# Mutating a nanobody against a DUF3343 protein

An isoleucine on one strand of this target offered a binder both a backbone for hydrogen bonding and a greasy side chain to lean on. Acidic residues lay just before it, a phenylalanine just after, and a helix nearby. The target was a DUF3343 domain-containing protein from Tissierellia, and the binder was a nanobody.

Target sequence: MEFDCIITFDTMSYVLKFEKVLKQNNIKVQLKPVPREFSSSCGTCGAIYSEDLEKALSICKSEKIRYDEIFQLNK

Starting nanobody: QVQLQESGGGLVQPGGSLRLSCAASGSISSFSTLGWYRQPPGKQREWVATINRSGYINYADSVKGRFAISRDNAKNTVYLQMNDLKPEDTAVYYCNAIAYGDTSWGQGTQVTVSS

Backbone model:
């Protein structure tokens, strides 16, 4: 099963916090380079399963993690 | 909080077309993602199409080539042009907007494709 949702962030601090808190909540996440076709202030993004997106965004809200864009990949 | 209202649903024969609209009640300039989802009868809600703030567009495989998402920033409206409709496209279609801190859903509009 492949990750099918990419979340970008404004800063490296936000993407690192994103990874940390998702792992603490047992949500699978992988940091990876932002794909070339996307523009981002931070060159690293978080990849997750789309099924976890709503929970991940809820955690971002509670942890004050500012995400930039969300890309739903084909599934 | 932004309110979303879908319109444009209805009954159509296979092979027909419909254009759905999603009007936002306020400024949407900061939305990370705008999208369309659908819930077929007796099934879970599924993703259809998204358009990101940067203008990047993606579609579910089942609708690629038949559906087109677009937006009109001046009217704060998102559209879904649905062509070559099939019975399996029958569903309640929902508009979705994601902004920092909030996720908004419309009330849904019924699309029925039947001969």

All structures and binding outcomes here were predicted by computer, not measured. Residues are numbered sequentially along each chain, not by an antibody scheme.

In the starting model, the nanobody's CDR1 and CDR2 loops met the target strand from Asp68 to Gln72, which includes that isoleucine, Ile70. CDR3 reached Leu57 and Lys61 on the target's helix, along with the loop from Ile65 to Tyr67. Each mutant was made from, and compared with, the best design so far, called the template.

1. N58Q in the binder, when compared with the template, produced looser predicted binding. Asn58 in CDR2 had hydrogen-bonded to the backbone of the target's Gln72. Glutamine carries the same amide one carbon farther out, which may have spoiled the reach, but the mutant's placement was too uncertain to tell. Asn58 stayed.

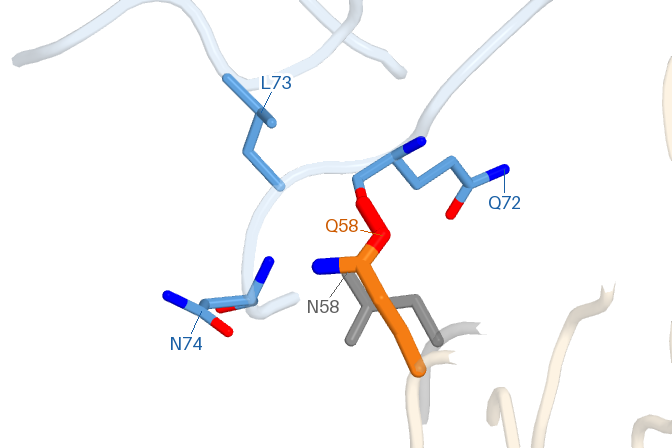
N58Q near target Gln72, Leu73 and Asn74, with the old side chain in gray, the new one in orange and target residues in blue. Only one of the repeated predictions is pictured each time, with dashes for its possible hydrogen bonds; the text counts only contacts that most of the models share.

2. With Y100S made, the binder was predicted to bind about equally well. Tyr100 in CDR3 had rested against the target's Ile65, Arg66 and Tyr67, while serine only grazed the last two. Losing the ring at so little cost suggested that its packing contributed little. The template was unchanged.

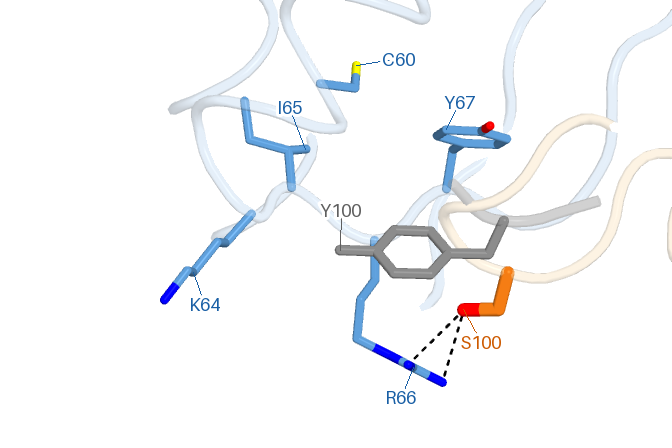
Y100S beside target Ile65, Arg66 and Tyr67.

3. Consider Y56H, which worsened predicted binding. Tyr56 in CDR2 had nestled against the target's Phe38 and Phe71, and the mutant could not be placed reliably. Histidine is smaller and more polar, so it was probably a poorer partner for those hydrophobic rings. The template kept its tyrosine.

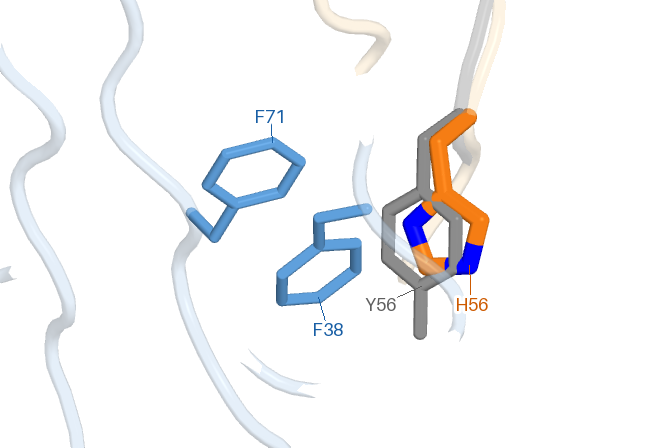
Y56H laid onto the template's pose, with target Phe38 and Phe71.

4. Let's talk about T50K. It hurt modelled binding to the target. Thr50 in CDR2 had only brushed the target's Gln72, and no dependable complex emerged with lysine. A light contact need not mean spare room, and a long, charged side chain may have been hard to accommodate. The mutation was dropped.

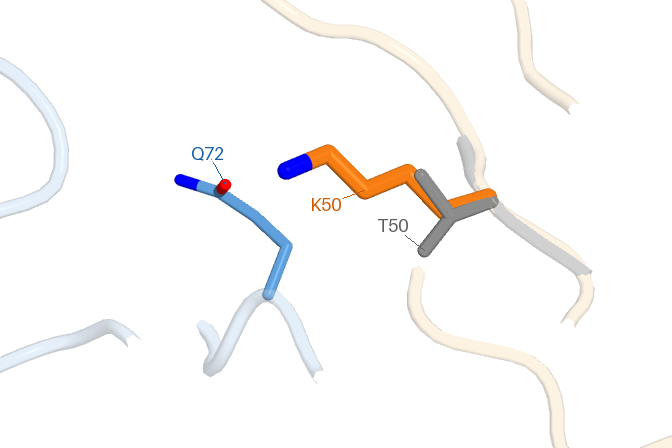
T50K laid onto the template's pose, with target Gln72.

5. T33L was strongly favorable for predicted binding. Thr33 in CDR1 had hydrogen-bonded to the backbone of the target's Ile70, whereas leucine made only glancing contact with that residue and Leu53. Elsewhere, the binder's Ser32 gained packing against target Ile70, its Arg53 a salt bridge to target Glu69, and its Ile98 contact with target Leu53. In exchange, Ser32 lost its bond to the target's Asp68 backbone, and binder Asn52 and Ile98 came away from target Phe71 and Tyr67, respectively. Leucine's own contacts hardly explained so large a gain, but it may have helped the binder settle against this hydrophobic patch. This mutant became the template.

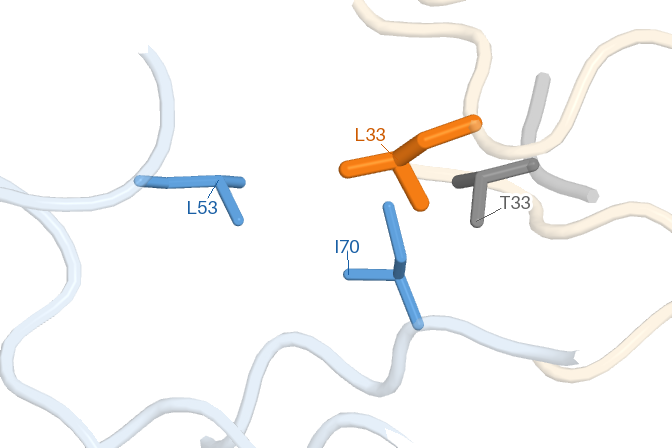
T33L with target Leu53 and Ile70.

6. G101A, set against the new template, produced tighter predicted binding. Gly101 in CDR3 had by now been using its backbone to hydrogen-bond to the target's Tyr67. Alanine instead sat against Leu57 and Lys61 on the target's helix. Its methyl group plausibly suited the leucine and the hydrocarbon stem of the lysine. G101A joined T33L in the template.

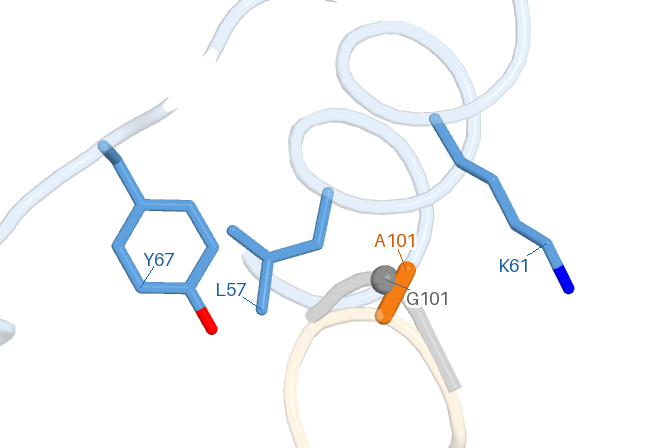
G101A among target Leu57, Lys61 and Tyr67.

7. Once N52V was made, the binder was expected to bind far worse. Asn52 in CDR2 had formed hydrogen bonds with the target's Glu69 and the backbone of Ile70. Valine's side chain can form neither, a likely reason for the loss, although the mutant gave no trustworthy structure to inspect. Asn52 was retained.

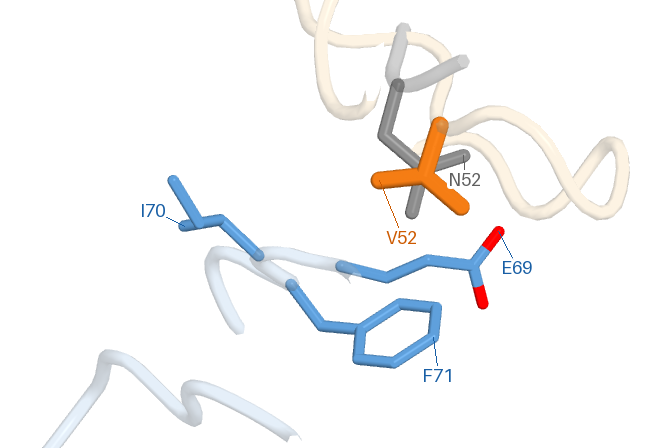
N52V next to target Glu69, Ile70 and Phe71.

8. Consider Y56R, which greatly worsened computed binding. The binder's Tyr56 had still been lying against target Phe38 and Phe71, and with arginine the binding geometry was uncertain. Together with the histidine result, this suggested that the patch preferred a large, uncharged aromatic ring. The template stood.

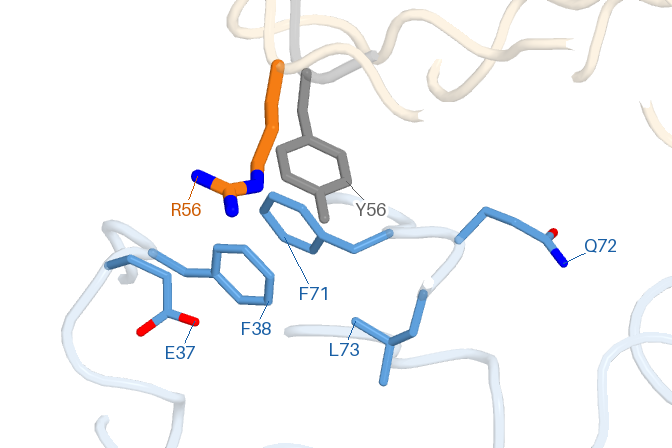
Y56R with target Glu37, Phe38, Phe71 and their neighbors.

9. Let's talk about N52R. It badly hurt predicted binding, and no convincing arrangement replaced the one in which binder Asn52 bonded to target Glu69 and Ile70. Arginine might look like a good match for a glutamate, but it is much longer than asparagine. With valine also disfavored, the position appeared to need both compactness and hydrogen bonding, and Asn52 stayed.

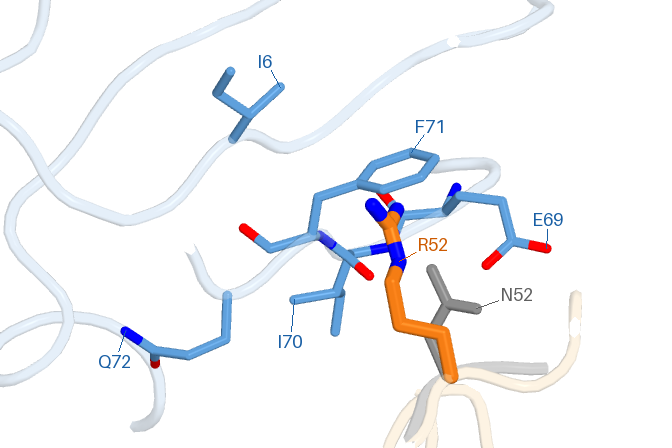
N52R laid onto the template's pose, with target Ile6 and Glu69 through Gln72.

10. S54D was strongly unfavorable for modelled binding. Ser54 in CDR2 had hydrogen-bonded through its backbone to the target's Glu69. Aspartate kept that bond but pressed its negative charge close to the glutamate's, so repulsion was the likely problem. Over in CDR3, Tyr100 lost contact with target Lys61, and Ala101 with target Leu57. The mutant was set aside.

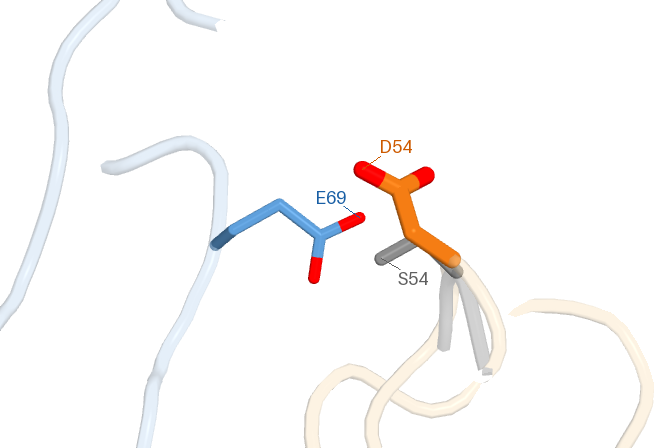
S54D beside target Glu69.

11. S32W, compared with the template, produced much looser predicted binding. Ser32 in CDR1 had touched the target's Tyr67 and Ile70 and hydrogen-bonded to the tyrosine. Tryptophan kept the packing but bonded to the target's Asp68 backbone instead. Meanwhile, binder Arg53 lost its packing against target Glu69, binder Tyr100 its backbone bond to target Tyr67, and binder Ala101 its contact with target Leu57. The bulky ring seemed to fit only at the expense of other contacts, and serine remained.

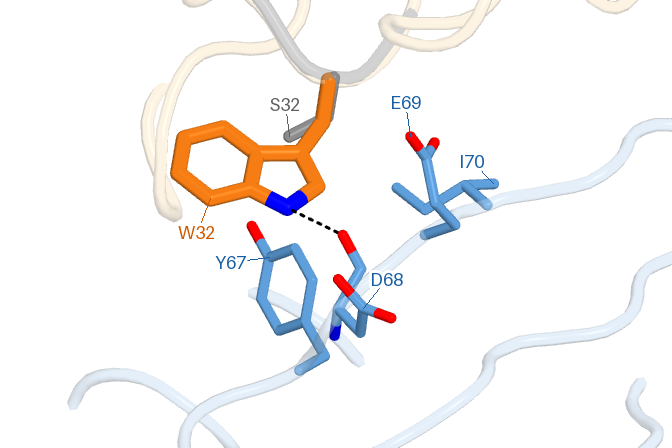
S32W alongside target Tyr67 through Ile70.

12. With N58L in place, the binder was predicted to bind far worse. In this template, Asn58 had hydrogen-bonded to the target's Asn74 as well as its Gln72 backbone. The mutant's position was unresolved, but leucine has no polar group for either bond. Since glutamine had also lost ground, both the amide and its reach probably mattered. Asn58 was kept.

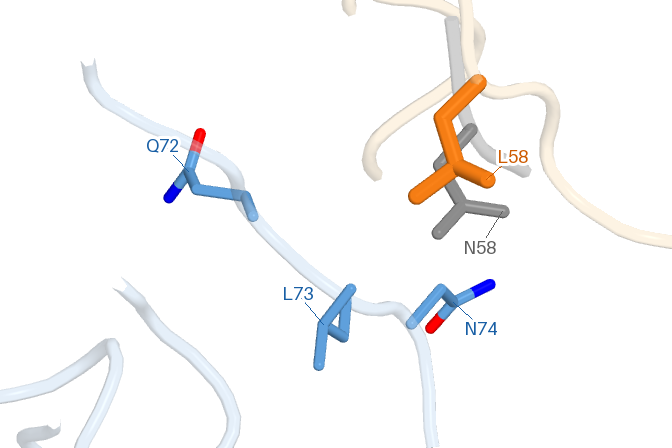
N58L near target Gln72, Leu73 and Asn74.

13. Consider T103V, which improved predicted binding. Thr103 in CDR3 had both touched and hydrogen-bonded to Glu54 on the target's helix. Valine, nearly the same shape with a methyl in place of the hydroxyl, kept the packing and gave up the bond. These contacts did not explain the gain. T103V was carried forward with T33L and G101A.

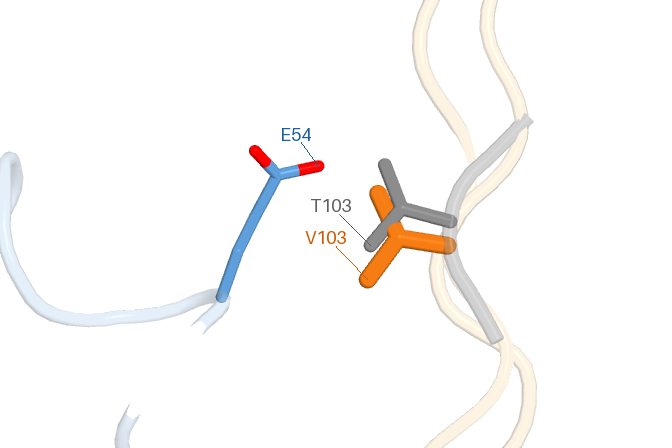
T103V with target Glu54.

14. Let's talk about S54F. It sharply weakened computed binding. The binder's Ser54 had been holding target Glu69 through both backbone and side chain, and the mutant could not be positioned with any certainty. Phenylalanine removes the hydroxyl and adds a large, greasy ring. Read alongside S54D, this pointed to a need for something small, polar and uncharged. Serine stayed.

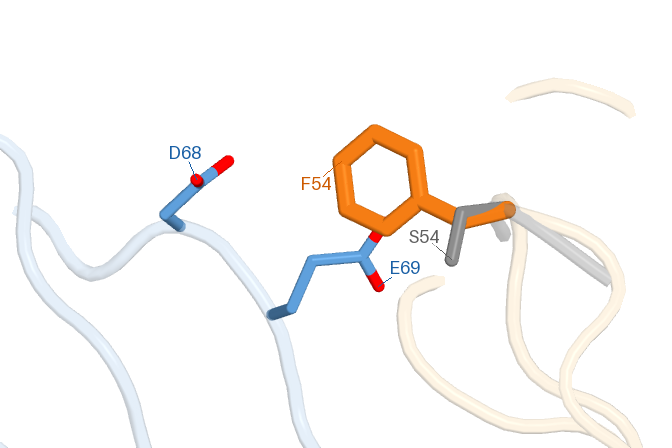
S54F laid onto the template's pose, with target Asp68 and Glu69.

15. V103L was unfavorable for predicted binding. Leucine leaned on the target's Glu54 as valine had, but hydrogen bonds vanished between binder Trp105 and that glutamate, and between binder Tyr100 and the target's Ile65 backbone. The longer side chain may have nudged its neighbors out of position. The template kept Val103.

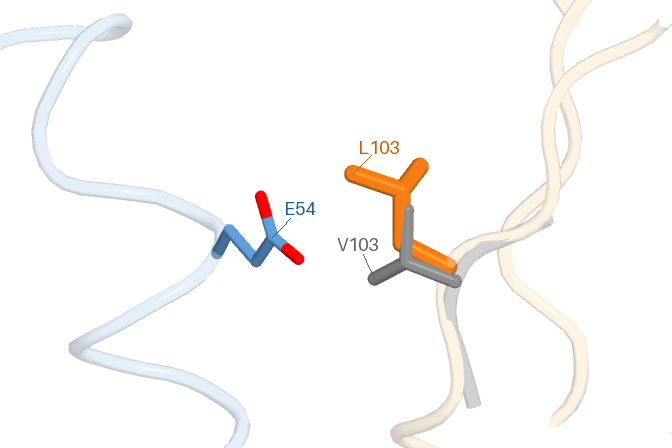
V103L with target Glu54.

16. Y100R, when compared with the template, produced roughly equivalent modelled binding. The binder's Tyr100 had hydrogen-bonded to the target's Ile65 backbone and rested on Tyr67. Arginine lost both contacts but preserved the bond from its own backbone to target Tyr67, again suggesting that the side chain mattered little. The template did not change.

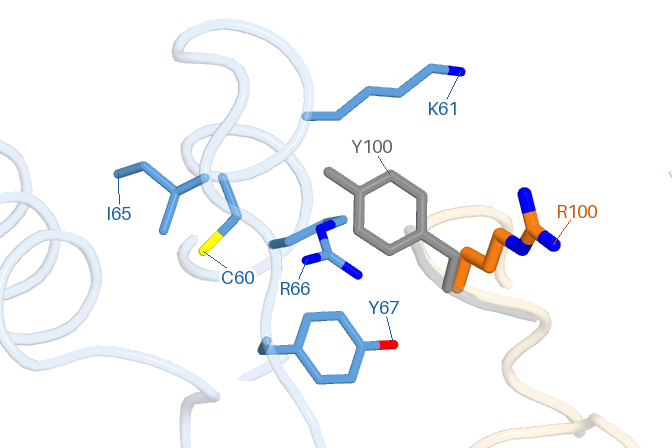
Y100R near target Lys61, Ile65, Arg66 and Tyr67.

17. When Y100M was made, the binder was expected to bind about equally well. Methionine also kept the backbone bond to target Tyr67 while giving up the tyrosine's other contacts, and binder Ala101 slipped off target Leu57. Small, charged and hydrophobic replacements had now all been tolerated, implying little dependence on this side chain. Tyr100 remained.

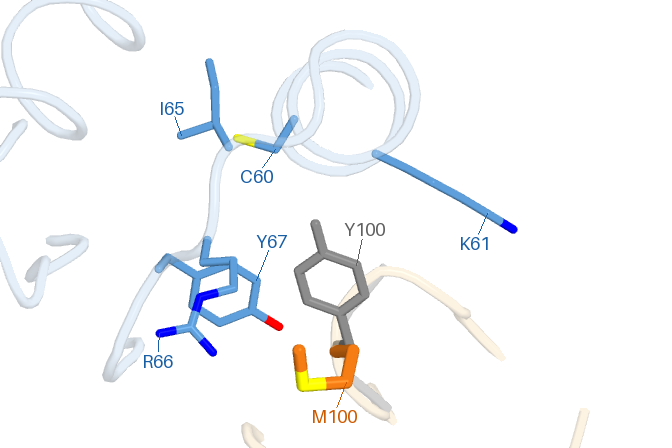
Y100M near target Lys61, Ile65, Arg66 and Tyr67.

The best design overall was T33L/G101A/T103V. It was predicted to bind far better than the starting nanobody, and its interface was modelled with confidence.

Final sequence: QVQLQESGGGLVQPGGSLRLSCAASGSISSFSLLGWYRQPPGKQREWVATINRSGYINYADSVKGRFAISRDNAKNTVYLQMNDLKPEDTAVYYCNAIAYADVSWGQGTQVTVSS

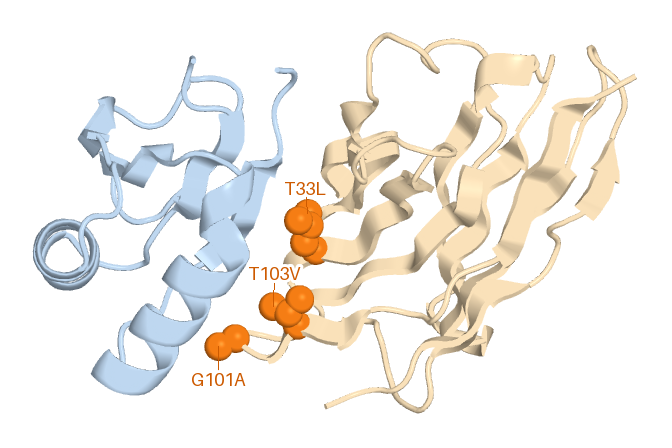
The whole final complex, with the target in pale blue, the binder in pale orange and the T33L/G101A/T103V side chains as orange spheres.

So what did this target want from a binder? Along its strand, the predictions favored short, polar CDR2 side chains: Asn52 facing target Glu69 and the Ile70 backbone, Ser54 facing Glu69, and Asn58 facing the Gln72 backbone. They also favored the binder's aromatic Tyr56 against target Phe38 and Phe71. Salt bridges from binder Arg53 to target Asp68 and Glu69, and from binder Asp102 to target Lys61, supported the final model, as did binder Ile98 against target Leu53, Leu57 and Ile70, though those binder positions were never varied.

The predicted gains came from modest increases in hydrophobicity on the binder. The largest was leucine at 33, near target Leu53 and Ile70, with alanine at 101 and valine at 103 helping against the target's helix. Binder position 100 accepted every side chain tried. The predictions argued against bulk at binder positions 32 and 54, lysine at 50, leucine in place of valine at 103, and a negative charge beside target Glu69. They also disfavored trading the tyrosine at 56 for histidine or arginine, or the asparagines at 52 and 58 for longer or nonpolar side chains.